Mutations in a nanobody designed against a MerR family regulator

The target is a MerR family transcriptional regulator from Halalkalibacterium halodurans.

Target sequence: MKINDVSQKTGLPISTLRFYERKNLIPDTLLTRDVNNYRIYNEKVVDYLEDVKTLLSIGFTLNDLSTLNSQERTLTYEEKMKFVENKLKEIEHKRKKLEKSKKILSEILGGKAHFKTKC

Starting nanobody, numbered sequentially rather than by an antibody scheme: QVQLQESGGGLVQAGGSLRLSCAASGGTSSLFGMGWFRQAPGKEREFVAASNWVLESTYYADSVRGRFTISRDNAKNTVYLEMNSLKPEDTAVYYCAAFKGGLFFPVPEEKYNFWGQGTQVTVSS

This is the structural model for those sequences.
Amino acid sequence: MKINDVSQKTGLPISTLRFYERKNLIPDTLLTRDVNNYRIYNEKVVDYLEDVKTLLSIGFTLNDLSTLNSQERTLTYEEKMKFVENKLKEIEHKRKKLEKSKKILSEILGGKAHFKTKC
Amino acid sequence: QVQLQESGGGLVQAGGSLRLSCAASGGTSSLFGMGWFRQAPGKEREFVAASNWVLESTYYADSVRGRFTISRDNAKNTVYLEMNSLKPEDTAVYYCAAFKGGLFFPVPEEKYNFWGQGTQVTVSS
């Protein structure tokens, strides 16, 4: 697959795909070069990039993914599970903050319903 | 349809070695990797080892690290589990499993898309 095909199938801009490659986020098993030195992606790259999108959507960062995918140091099973536990703690903190924010907004909305004297 | 066939199970003395094989066939070009699980009588199935072919990484449960080695034959879509220094606690049915896509982590059991029928490994004292 060429980079434009990957962009169309994943919905990721070509600039994003080049950025991911520059950050070493695209495994060498999924990217080769043709005789004209154009990028050729393995078909599995689409499913791989959907995994990347999923992890980003649930609160992982590109730095998190670079750490998890580090070819310099492969994390052990336990180290990866510790990473998941820490991310879960971060998400739980954000959930609690969002719940507090939701309560504030609900009080404002209820106050707006009773704000005849102010507005 | 991906199909997995285990082989190499059997009876072995404690301290001995076995090599398990798992051959994948049918639609295998989409696989991200394969791994091994085991289930001892009366216990839940547990992760043993996995080979991720996209990330070129291997993972082991702590209970087998240093004793078991997972490897692959790319030409045959086959993975091997070399089991050394076997203990009676390693007695179980060993299942091969394969996954398509997966998070950057050791793939949880429910994300394995395809399963073999299992092969019995018995380690006698």

All structures are computer models, and the effects on binding are predicted from them rather than measured.

With the nanobody mutations Leu31 to Trp and Phe105 to Gln, predicted binding weakens greatly. In the starting design, Leu31 in CDR1 hydrogen-bonds through its backbone to target Lys44, while Phe105 in CDR3 lies against target Leu55, Phe60, Leu68, Lys80 and Val84. The mutant cannot be placed reliably. A polar amide probably suits that largely hydrophobic patch poorly, although the bulky Trp may also contribute.

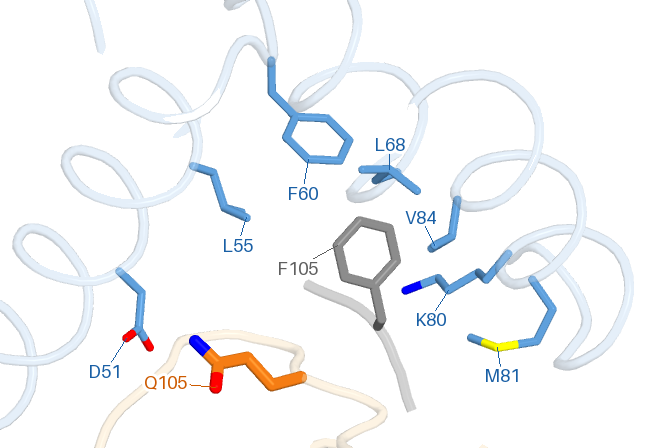
Phe105 to Gln, overlaid on the parent's pose near target Leu55, Phe60, Leu68 and Val84, with the old side chain gray, the new one orange and target residues blue. These views use one predicted model apiece and draw its polar contacts as dashes; the text counts only contacts that most of the models share.

For Tyr59 to Asp with Val107 to Asn, the computed result is tighter binding. In CDR2, Asp59 replaces the tyrosine's hydrogen bond to target Lys80 with a salt bridge. Position 107 in CDR3 has no persistent target contact as either residue. The charge pair is a plausible benefit, but neither mutation is tested alone. This mutant becomes the parent.

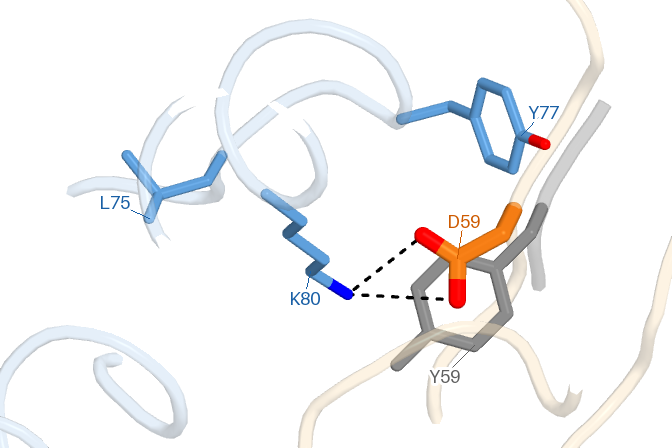
Tyr59 to Asp, beside target Leu75, Tyr77 and Lys80.

Leu55 to Gly with Phe105 to Glu is likely to be highly detrimental to binding. The nanobody's Leu55, in CDR2, only grazes the target, whereas Phe105 sits against hydrophobic side chains. No dependable pose emerges. Burying a carboxylate there would be costly, and Gly55 may also loosen its loop.

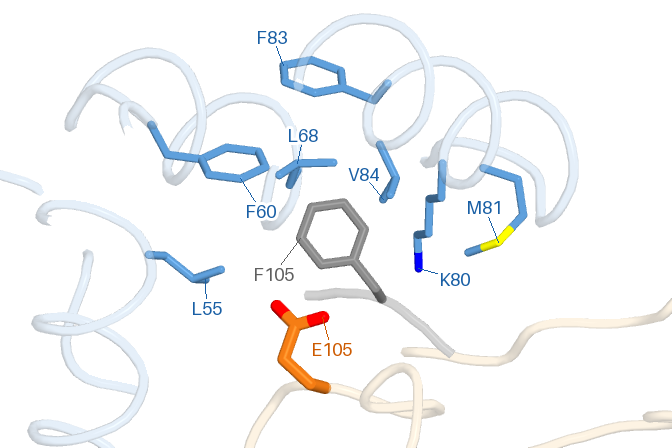
Phe105 to Glu, overlaid on the parent's pose near target Leu55, Phe60 and Val84.

In terms of predicted binding, Leu31 to Gly with Leu103 to Pro is a large step backward. The parent's Leu31 bonds to target Lys44, and its Leu103, in CDR3, rests on target Leu55. The mutant's binding mode is unresolved. Glycine adds flexibility, while proline restricts the backbone and removes its amide hydrogen, so either could disturb a contacting loop.

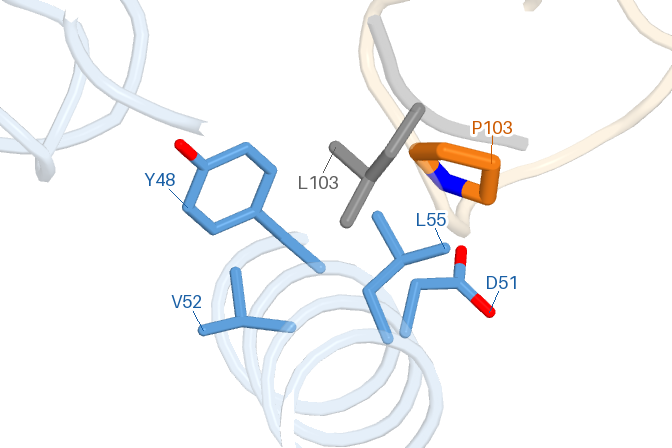
Leu103 to Pro, overlaid on the parent's pose near target Asp51 and Leu55.

On mutation of Ser29 to Phe and Phe104 to Met, predicted binding deteriorates sharply. Ser29 in CDR1 only brushes target Lys44, but Phe104 in CDR3 nestles among target Tyr48, Val52, Leu55, Leu65, Leu68 and Asn69. The modelling finds no convincing complex. Flexible methionine may fill this pocket less well than a flat ring, though the added bulk at position 29 could also matter.

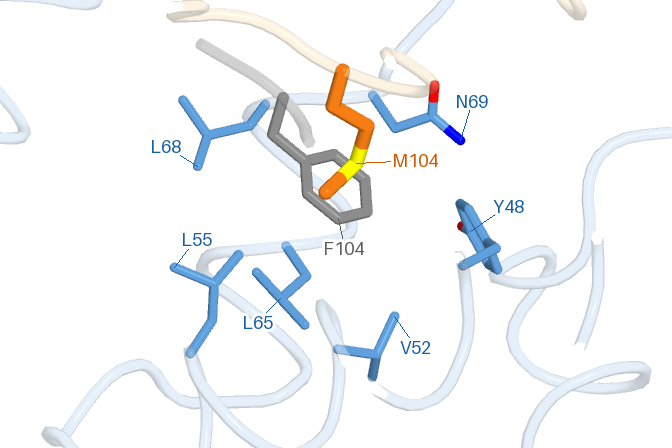
Phe104 to Met, overlaid on the parent's pose among target Tyr48, Val52, Leu55 and Leu65.

The nanobody bearing Leu103 to Gly and Phe104 to Tyr is expected to stick far less well than the parent. Its position on the target is uncertain. Gly103 lacks the side chain that met target Leu55, and Tyr104 brings a hydroxyl to a mostly nonpolar pocket; either or both may be responsible.

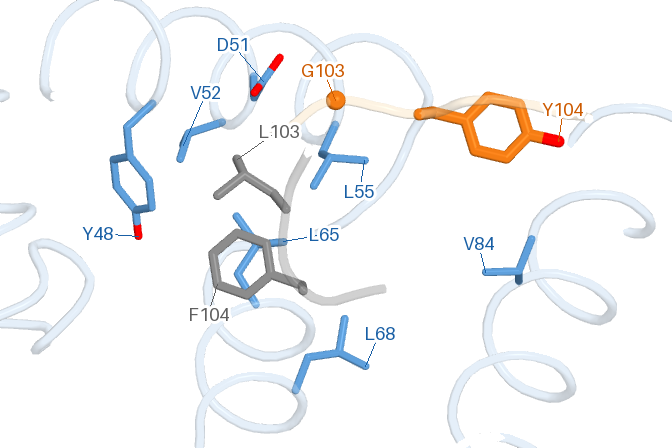
Leu103 to Gly and Phe104 to Tyr, overlaid on the parent's pose near target Tyr48, Val52, Leu55 and Leu65.

With Glu56 to Arg, predicted binding improves. This CDR2 residue keeps its contact with target Thr29 and gains a salt bridge to Asp28, although nanobody Leu103 loses touch with target Leu55. The gain belongs to this single mutation and probably comes from placing a positive charge, instead of a negative one, near the aspartate. Arg56 is carried forward.

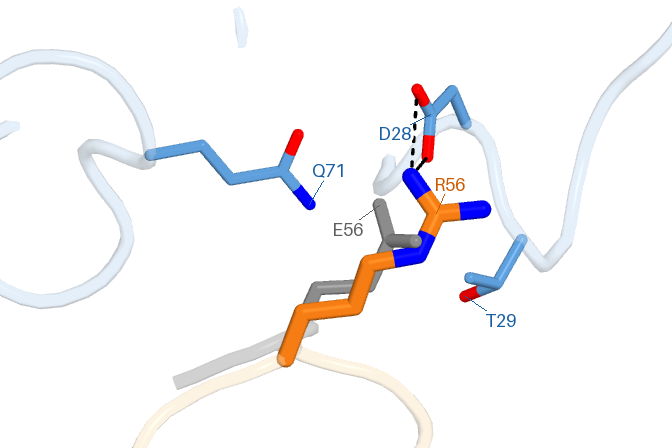
Glu56 to Arg, beside target Asp28 and Thr29.

For Ser29 to Thr with Asp59 to Phe, the computed result is weaker binding. Position 29 has a backbone hydrogen bond to target Lys44 before and after. Phe59 leans on target Tyr77 and Lys80 but gives up the salt bridge. Losing this polar partner for Lys80 may explain the decline, despite a new backbone bond from nanobody Phe104 to that lysine.

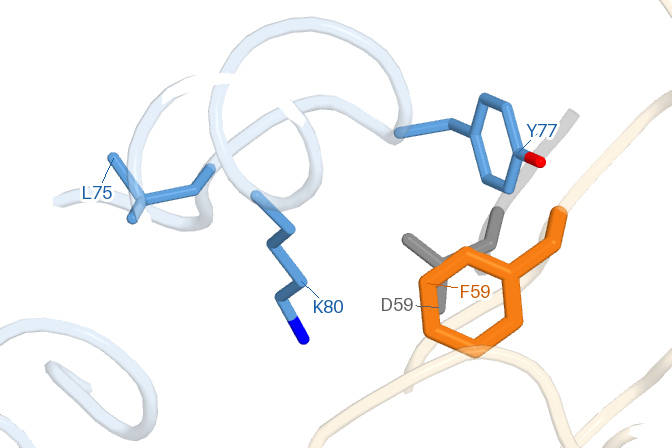
Asp59 to Phe, beside target Tyr77 and Lys80.

Phe32 to Leu with Gly102 to Gln is likely to be detrimental to binding. Phe32 in CDR1 spans target Lys44, Asp47 and Tyr48, whereas Leu32 reaches only Lys44. In CDR3, Gly102 makes a backbone hydrogen bond to target Asp51, which Gln102 merely skims. A side chain here may prevent the close approach that glycine allows, but the two losses cannot be separated.

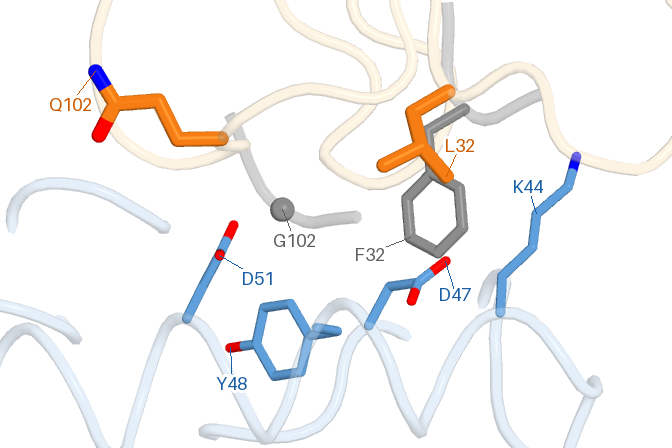
Phe32 to Leu and Gly102 to Gln, near target Lys44, Asp47, Tyr48 and Asp51.

In terms of predicted binding, Gly102 to Asn with Phe105 to Tyr is a step backward. The backbone bond to target Asp51 disappears again, and Tyr105 leaves the hydrophobic patch, keeping only a faint contact with target Met81. Nanobody Phe104 trades target Leu65 for Phe60, and framework Asp62 gains a backbone bond to target Glu78. CDR3 appears to be reseated less favorably.

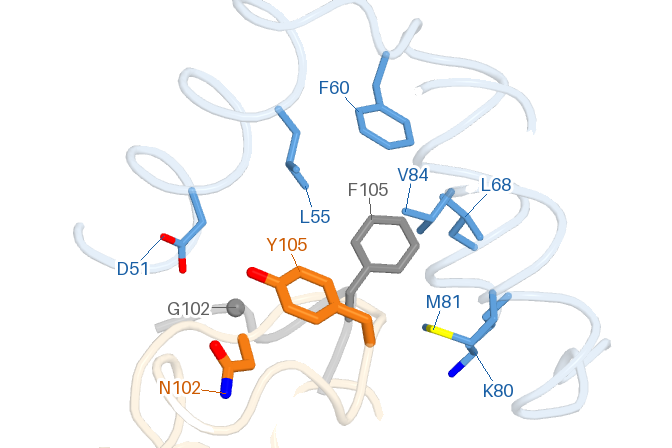
Gly102 to Asn and Phe105 to Tyr, near target Asp51, Phe60 and Met81.

On mutation of Phe32 to Ser and Asn52 to Asp, predicted binding improves. Ser32 gives up the ring's contacts and only grazes target Lys44, while position 52 in CDR2 has no lasting target contact in either form. Nanobody Lys100 now meets target Asp47. These contacts do not clearly explain the gain, but Phe32 is evidently dispensable in this setting. Both mutations are kept.

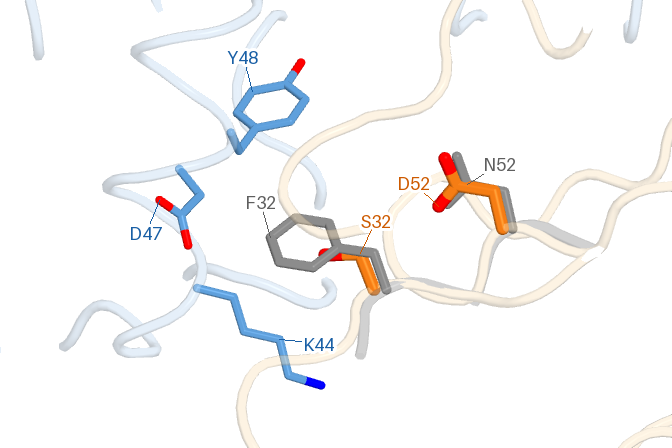
Phe32 to Ser and Asn52 to Asp, with target Lys44, Asp47 and Tyr48.

The nanobody bearing Leu31 to Ile and Asp59 to Tyr is expected to stick better than the parent. Ile31 preserves the backbone bond to target Lys44. The restored Tyr59 lies against target Tyr77 and Lys80 and hydrogen-bonds to the lysine, combining the packing of Phe with a polar partner, as Asp provided. The backbones of nanobody Leu103 and Phe104 also bond to Lys80, while Phe104 loses target Leu68 and Phe105 loses Lys80. This mutant becomes the parent, and its success with Tyr59 hints that the earlier gain with Asp59 may have owed something to Asn107.

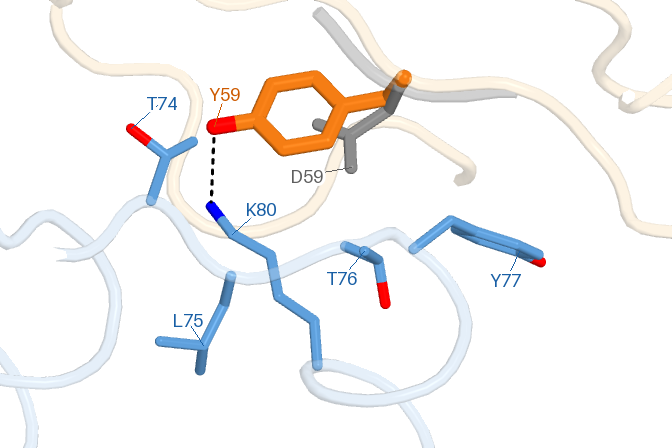
Asp59 to Tyr, beside target Tyr77 and Lys80.

With Trp53 to Tyr and Asn107 to Val, predicted binding weakens greatly. Either ring at position 53 in CDR2 makes only marginal contact with target Thr29. Asn107 now touches target Tyr77 and Met81, whereas Val107 keeps only Tyr77. Nanobody Tyr59 also loses Tyr77, and Leu103 loses its bond to Lys80. Asn107 may help seat CDR3, or Trp53 may support the loops from within.

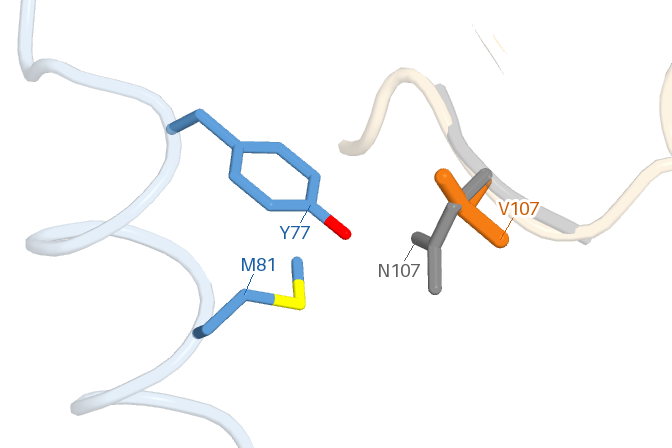
Asn107 to Val, beside target Tyr77 and Met81.

For Trp53 to Arg with Phe105 to Tyr, the computed result is much weaker binding. Trp53 is peripheral to the interface, while the parent's Phe105 contacts target Phe60, Leu68 and Val84. The mutant has no trustworthy pose. The hydroxyl may again be unwelcome in this patch, and replacing Trp53 could add to the damage.

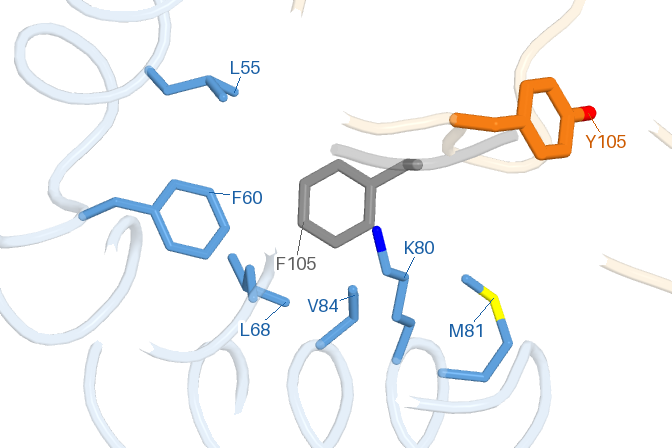
Phe105 to Tyr, overlaid on the parent's pose near target Phe60, Leu68 and Val84.

Phe104 to Tyr with Lys111 to Gly is likely to be detrimental to binding. Tyr104 stays in the pocket, hydrogen-bonding to target Tyr48 and exchanging Val52 for Leu68. Gly111 in CDR3 forfeits the lysine's salt bridge to target Asp51. Since the tyrosine can be accommodated, the lost charge pair may be the greater cost, though this is not isolated.

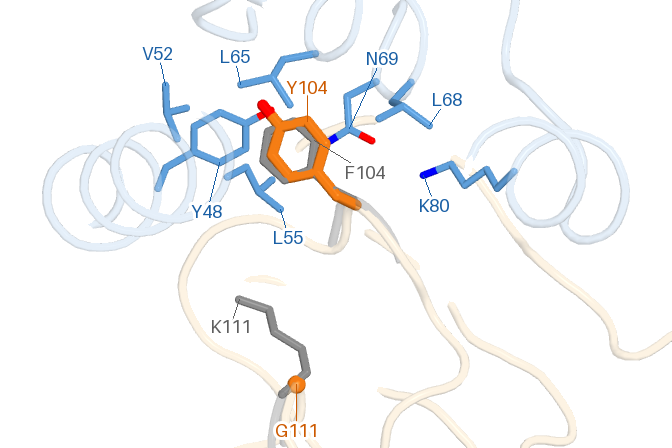
Phe104 to Tyr and Lys111 to Gly, with target Tyr48, Val52, Leu65 and Leu68.

The best design differs from the start by Leu31 to Ile, Phe32 to Ser, Asn52 to Asp, Glu56 to Arg and Val107 to Asn. It is predicted to bind far better than the starting nanobody, with a confidently modelled interface.

Final sequence: QVQLQESGGGLVQAGGSLRLSCAASGGTSSISGMGWFRQAPGKEREFVAASDWVLRSTYYADSVRGRFTISRDNAKNTVYLEMNSLKPEDTAVYYCAAFKGGLFFPNPEEKYNFWGQGTQVTVSS

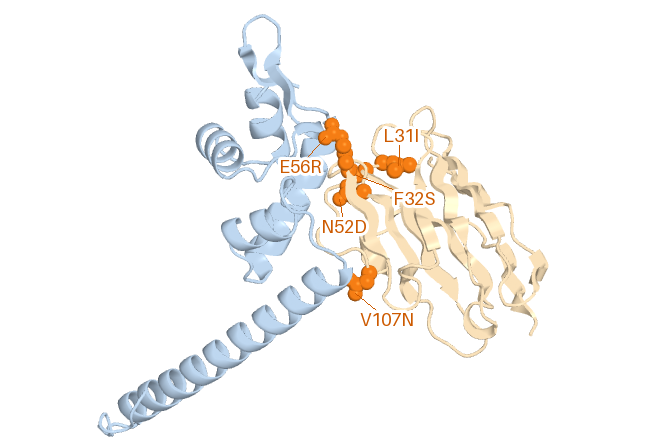
The final complex, with the target pale blue, the nanobody pale orange and side chains that differ from the start as orange spheres.

Against this target, the predictions favor phenylalanines at nanobody positions 104 and 105, the first among target Tyr48, Val52, Leu55 and Leu65, the second against Phe60, Leu68 and Val84. Around them, they favor Arg56 opposite target Asp28, Gly102 and Lys111 at target Asp51, and a residue at 59 that can bond to target Lys80, with Tyr also reaching Tyr77. The best design also has Ile31 holding target Lys44 through its backbone, Asn107 beside Tyr77 and Met81, and a small residue at 32. The predictions discourage polar or charged groups at 105, a side chain at 102, and replacing Trp53, Leu103 or Phe104. Only Arg56 is tested alone, so the other preferences remain inferences from paired mutations and modelled contacts.